# A nanobody against an Actinomyces metallo-endopeptidase

Our target is an ImmA/IrrE family metallo-endopeptidase from Actinomyces, possibly just one domain of it.

Target sequence: MRPTMDALLDNAAEQGILVHWVTRMPAGLRGAYHLATRMILLREGMPDRLAVPTLMHELEHARRGDDGHQGGAVEAHINRAVACRLVTPESYRRAEVAVGPHPGALAVELDVARWVVAAYQDMLRVR

The site combines strand residues, including L18, H20, W21, V22, H34, M39 and L41, with a loop running from T23 to P26. A helix contributes T37, and another loop supplies E44.

Our binder is a nanobody of 119 residues, numbered sequentially rather than by an antibody scheme.

Starting sequence: EVQLVESGGGLVQPGGSLRLSCAASGRTFSIYLMGWFRQAPGQEREFVALIERDDGRTDYSDSAKGRFTISRDNAKNTVYLQMNSLKPEDTGVYFCAAIVLGESIQFYWGQGTQVTVSS

A model of the two together, with the target as the first chain:
Amino acid sequence: MRPTMDALLDNAAEQGILVHWVTRMPAGLRGAYHLATRMILLREGMPDRLAVPTLMHELEHARRGDDGHQGGAVEAHINRAVACRLVTPESYRRAEVAVGPHPGALAVELDVARWVVAAYQDMLRVR
Amino acid sequence: EVQLVESGGGLVQPGGSLRLSCAASGRTFSIYLMGWFRQAPGQEREFVALIERDDGRTDYSDSAKGRFTISRDNAKNTVYLQMNSLKPEDTGVYFCAAIVLGESIQFYWGQGTQVTVSS
């Protein structure tokens, strides 16, 4: 159902995309994609529940052919798409019944990053 | 703010060896890693090897593993690519790259050095 880190890394390799882990990132970024080198940088030390959606986000930039950082609307669109792949309406409803609507509690219950929950809730508001 | 100058390219027979060098100048203290990419005519640049400045961690493309070795001399702000067992498919322009992690992620390229592997 949810992609694993190994599956995502295999997908990147099949596309000729280098994934390199770095000890620090500017401005608190977790990941970045650079078109000219076809390189994804990922911050070290993330648990899979954070690393997976980060890599999915950067792979979407790669699929789109984005060159450099994109504007807020594009970033938000990608975040919603990632969230929809990681959280289903059924799993969200069950989690909300169990722990309420706060993103932190939902993130623990759904086993995803907080920003994934926030993006899913944002998607609900625009649908 | 970072300038990269490659050297060491040339014509070599299959099975031969070459050693490429890349000297960085300018604001070199902010370089996080350096590496090599190559480009054959009509193709996209492809990753070959990289090395982190401080930790010395390396990474190689599948085609480079076992044949190429990247190394560094931080005192000279220089990286080297030792290429052994060269094949015609290694032919291309080899570009040095530097990645700077500051307020944003910045990439710098050299002008490239031609490597030609043929009889």

The structures and outcomes here are all computed predictions, with no affinity measurements behind them. Each design makes one or more swaps in the best design so far, which we call the parent.

## CDR1 and CDR3 around the target loop

We begin with Y32L, L33W and I105H. In CDR1, Y32 rests on target V22 and R24 and hydrogen-bonds to T23, while L33 grazes target H20. In CDR3, I105 lies against target M25, P26 and L41. This design is predicted to bind less strongly than the parent. It has no reliable pose, so we have no new contacts to inspect and cannot single out one swap.

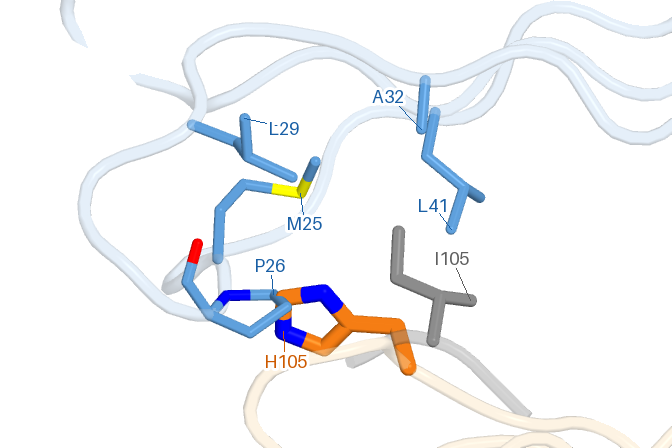
The I105H swap, laid onto the parent's pose, with the old side chain gray, the new one orange, and target M25, P26, L29, A32 and L41 blue. The close-ups each come from a single predicted structure, whose polar contacts are dashed; the description keeps to bonds found in a majority of the models.

Next is L101I in CDR3, where leucine touches target R24 and P26. The change increases predicted affinity, and we carry it forward. Isoleucine lies against target M25, P26 and L41, suggesting that its shape suits this hydrophobic patch. Nearby, binder L33 settles against target V22, although binder Y32 and E52 each lose a hydrogen bond.

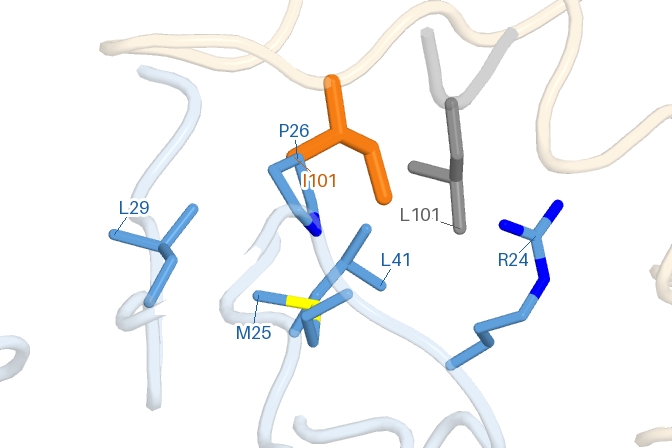
The L101I swap with target R24, M25, P26, L29 and L41.

## CDR2 and the strand surface

Now take L33I, D54L and D55N. In the parent, L33 contacts target V22, D54 forms a salt bridge with target R24, and D55 leans on target T23. Relative to the parent, this design is expected to bind about the same, so the parent stays. The pose shifts, I33 only brushes the target, and L54 and N55 make no lasting contact. Binder Y32 gains hydrogen bonds to target T23, which may offset the lost salt bridge.

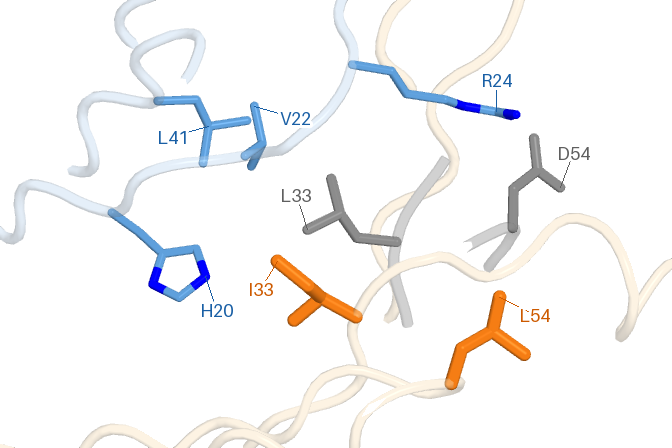
The L33I and D54L swaps with target H20, V22, R24 and L41.

Then we pair D55Q with I99A. Binder D55 rests against target T23, and I99 skims target L41. With these swaps, modelled binding appears diminished, and we drop both. The complex cannot be placed with confidence. Alanine might leave the base of CDR3 poorly supported, but either swap could be responsible.

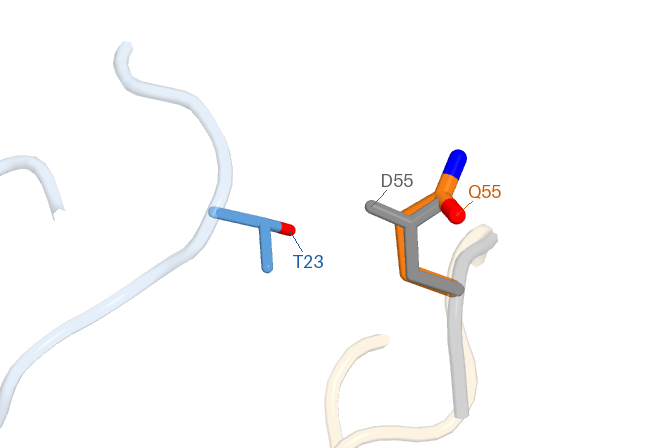
The D55Q swap with target T23.

What about L33D alone, replacing the leucine against target V22? This design is predicted to bind far less strongly than the parent, and we leave it behind. No dependable pose emerges. Plausibly, in these surroundings, the carboxylate gives up water without finding a polar partner to repay the cost.

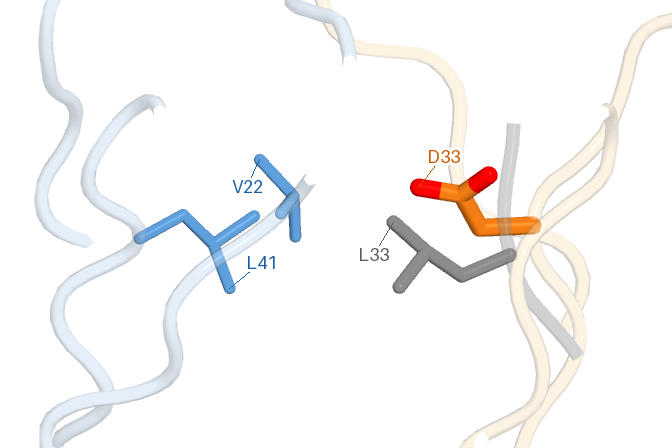
The L33D swap with target V22 and L41.

## The rim of the interface

We move to G102D in CDR3, where glycine lightly touches target P26 and L29. The swap increases computed affinity, giving us a new parent. Aspartate itself only grazes P26, so its contacts do not explain the gain. However, the pose shifts, and binder Y32 trades target M25 and P26 for V22 and hydrogen bonds with T23. Replacing a flexible glycine may favor that arrangement.

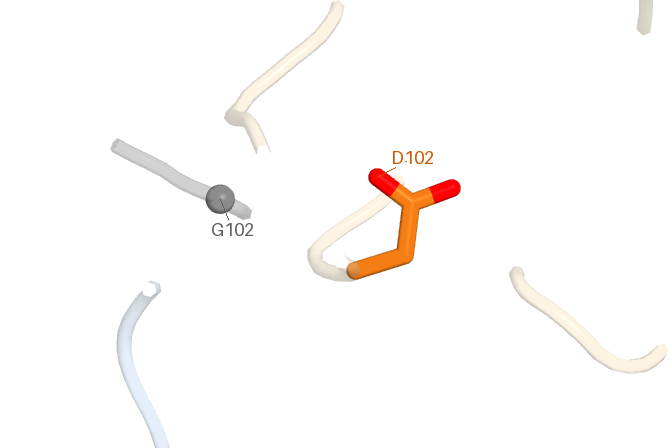
The G102D swap, with the old binder laid onto the new pose and no target residue near enough to draw.

In CDR2, R57L replaces an arginine that hydrogen-bonds to the backbone of target W21 and forms a salt bridge with target E44. Relative to the parent, it is predicted to bind worse, so arginine stays. Leucine finds no stable contact and can supply neither polar interaction, which probably explains the loss. A new salt bridge from the binder's own E44 to target R38 apparently does not compensate.

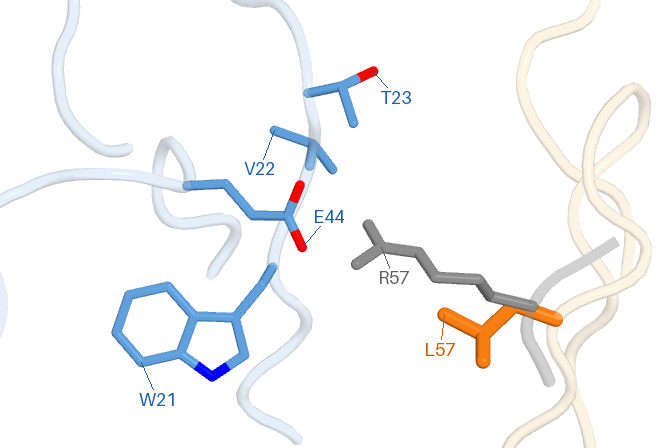
The R57L swap with target W21, V22, T23 and E44.

## Either side of the target loop

Consider Y32F, which removes just a hydroxyl. The parent's tyrosine sits against target V22 and R24 and hydrogen-bonds to both the backbone and side chain of T23. With phenylalanine, predicted binding appears greatly diminished, and we keep the parent. The ring still contacts V22 and R24 and adds M25, but both hydrogen bonds are gone. We can infer that packing alone is not enough here.

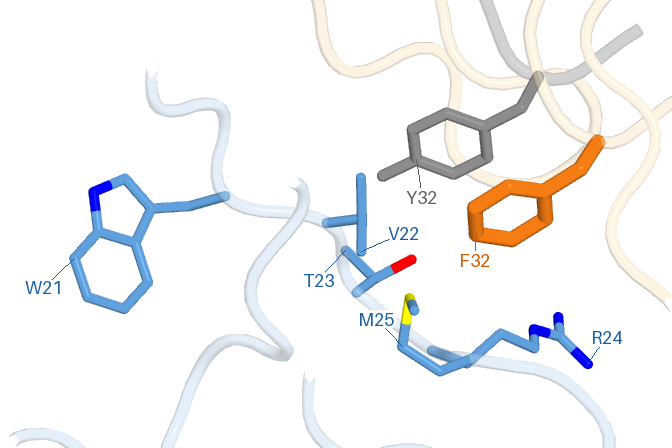
The Y32F swap with target W21, V22, T23, R24 and M25.

Over in CDR3, S104V replaces a serine that only skims target P26. The design is computed to bind far less strongly than the parent, so serine stays. Valine reaches target G68, outside the main site, and binder F37 loses contact with target M39. These changes hardly explain so large a loss, though a branched hydrophobic side chain might distort CDR3.

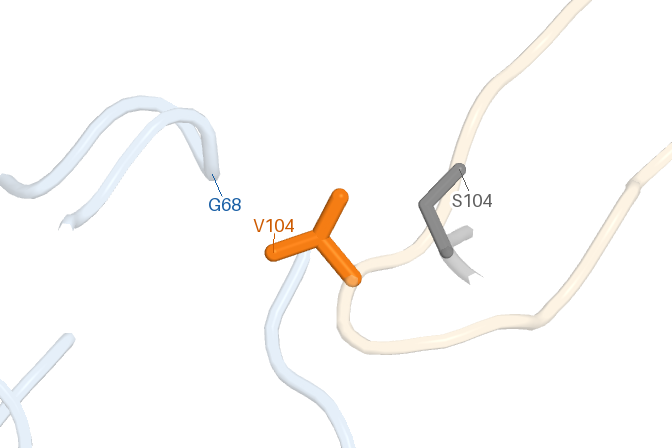
The S104V swap with target G68, the old binder laid onto the new pose.

## The stretch from target H20 to R24

Now we combine Y32H and E52D. Binder Y32 holds target V22, T23 and R24 as before, and E52 hydrogen-bonds to target H20. Together the swaps decrease predicted affinity, and the parent stands. H32 keeps only the contact with R24, while the shorter D52 brushes target W21, V22 and T23. Both positions lose their hydrogen bonds, so either could contribute.

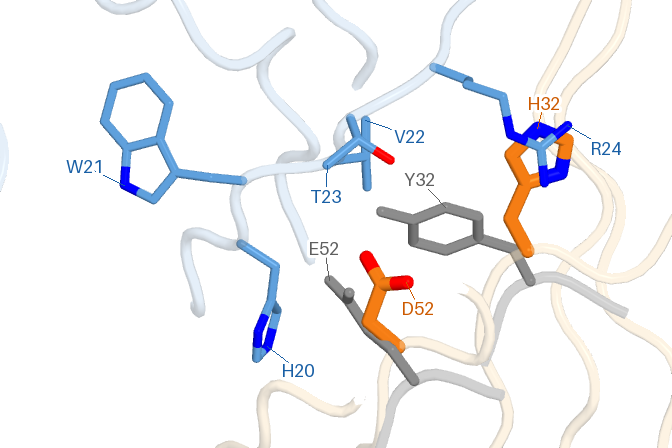
The Y32H and E52D swaps with target H20, W21, V22, T23 and R24.

The next design makes Y32H alone, replacing that same tyrosine against target V22, T23 and R24. Relative to the parent, it is expected to bind worse, and we set it aside. Histidine makes only glancing contact with target R24 and P26, and binder E52 moves its hydrogen bonding from target H20 to T23. In this setting, the smaller ring seems unable to take over from tyrosine.

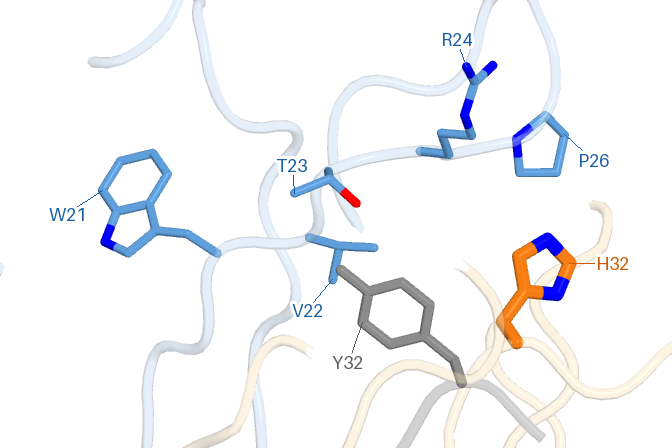
The Y32H swap with target W21, V22, T23, R24 and P26.

Then come Y32H, L33D and D55N together. The parent's Y32 is hydrogen-bonded to target T23, while L33 just reaches target H20 and D55 just reaches T23. In the presence of these swaps, modelled binding appears enhanced, and all three enter the parent.

H32 now reproduces tyrosine's contacts, including both hydrogen bonds to T23. Binder D33 and D59 hydrogen-bond to target H20, and the backbone of binder S30 bonds to target R24. Binder E52 leaves H20 and sits near target E44, a like charge.

Remember that Y32H and L33D each lower predicted binding alone, the latter in an earlier parent. Perhaps the smaller ring lets aspartate reach H20, and that bond in turn positions the histidine. N55 still only grazes T23, but we cannot exclude a contribution from it.

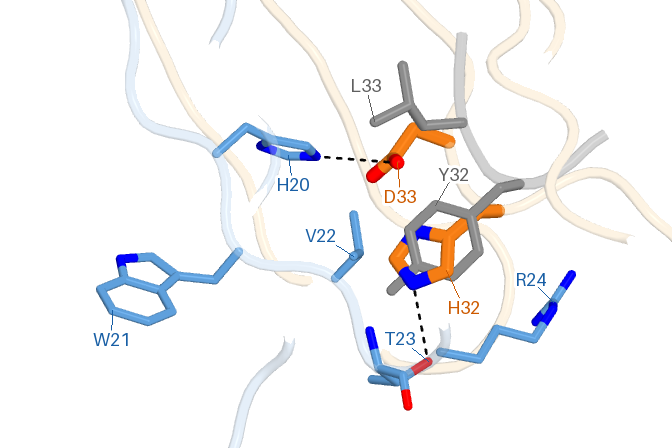
The Y32H and L33D swaps with target H20, W21, V22, T23 and R24.

## The CDR3 patch and the margins

We return to CDR3 for I101V. Isoleucine now lies against target V22, R24 and M25, and its backbone hydrogen-bonds to R24. The change decreases computed affinity, so isoleucine stays. Valine keeps the backbone bond and touches R24 and M25 but no longer reaches V22, and binder S30 loses its bond to R24. The extra carbon of isoleucine probably helps fill this space.

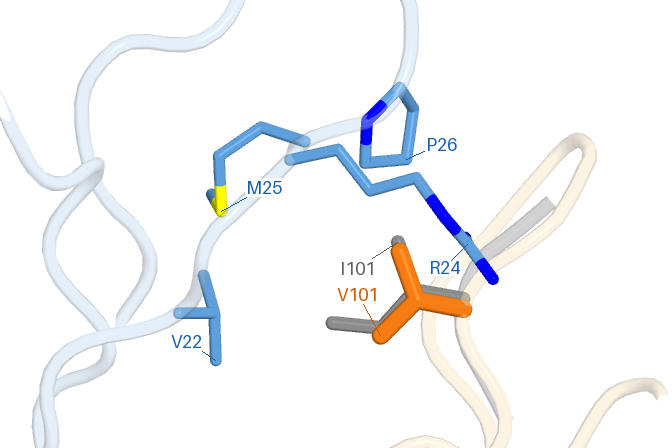
The I101V swap with target V22, R24, M25 and P26.

Next we have F29S with E52D. Binder F29 brushes target R24, and E52 sits close to the negative charge of target E44. Relative to the parent, this design is predicted to bind better, and we keep both swaps. S29 has no persistent target contact, and D52 lightly touches target T23. Shortening the acid may ease repulsion, at little cost now that it no longer bonds to target H20. Still, no design separates that effect from F29S.

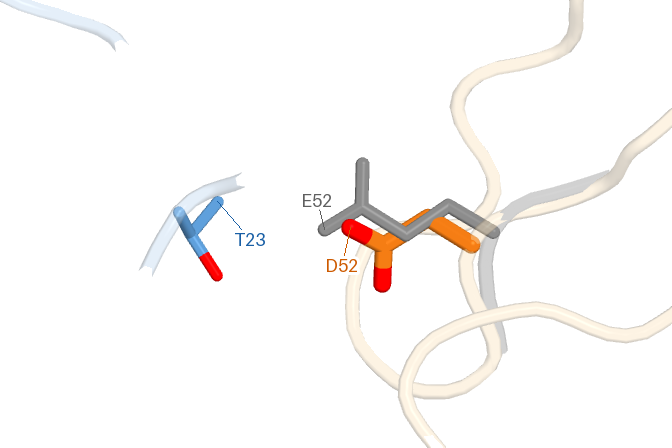
The E52D swap with target T23.

With S104G, we remove the serine side chain at a position that skims target P26. Predicted binding appears essentially unaffected, and the parent stays. Glycine makes the same faint contact. Taken with the valine result, this suggests that small size matters here more than the hydroxyl.

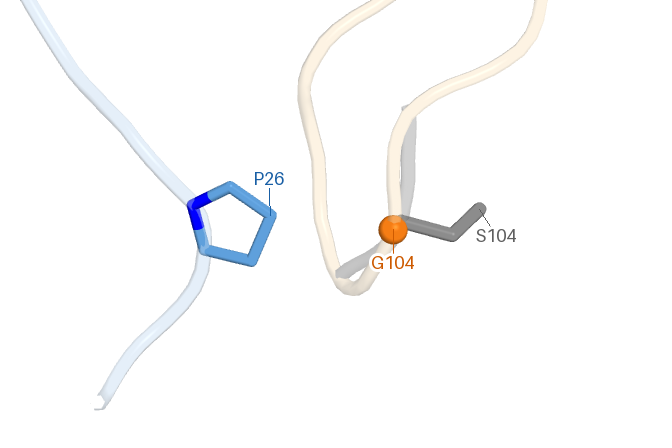
The S104G swap with target P26.

## The whole interface

Our best design carries F29S, Y32H, L33D, E52D, D55N, L101I and G102D. It is predicted to bind far better than the start, and its interface is modelled with confidence.

Final sequence: EVQLVESGGGLVQPGGSLRLSCAASGRTSSIHDMGWFRQAPGQEREFVALIDRDNGRTDYSDSAKGRFTISRDNAKNTVYLQMNSLKPEDTGVYFCAAIVIDESIQFYWGQGTQVTVSS

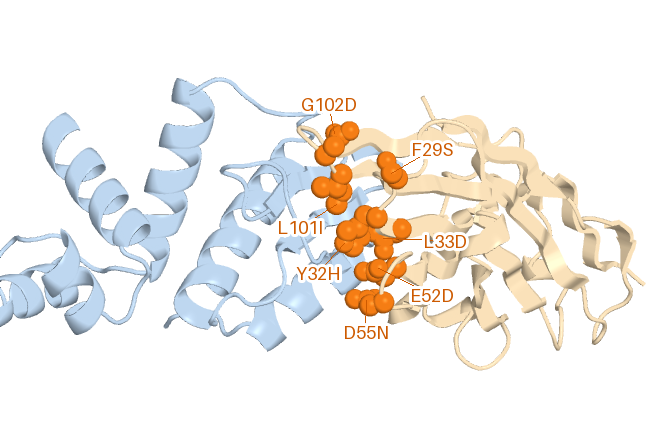
The final complex, with the target pale blue, the binder pale orange, and side chains that differ from the start as orange spheres.

So what does this target want from a binder? The predictions favor a ring at binder position 32 that lies against target V22 and R24 while hydrogen-bonding to T23. Tyrosine does this, and so does histidine when accompanied by D33 and N55, a combination in which binder D33 and D59 engage target H20. They also favor arginine at 57, facing target W21 and E44, and isoleucine over leucine or valine at 101, against the target loop.

Hydrophobic side chains complete the modelled interface. Binder I105 covers target M25, P26 and L41, while binder F37, F47, L50, F107 and W109 spread across target L18, H20, H34, T37 and M39. None of these is varied alone, so their individual importance remains untested.

The predictions argue against losing the hydrogen bonds at 32, putting valine in place of a small residue at 104, or introducing aspartate at 33 by itself. More tentatively, they favor keeping the binder's acids away from target E44. Above all, they favor choosing positions 32 and 33 together, because what suits one seems to depend on its neighbor.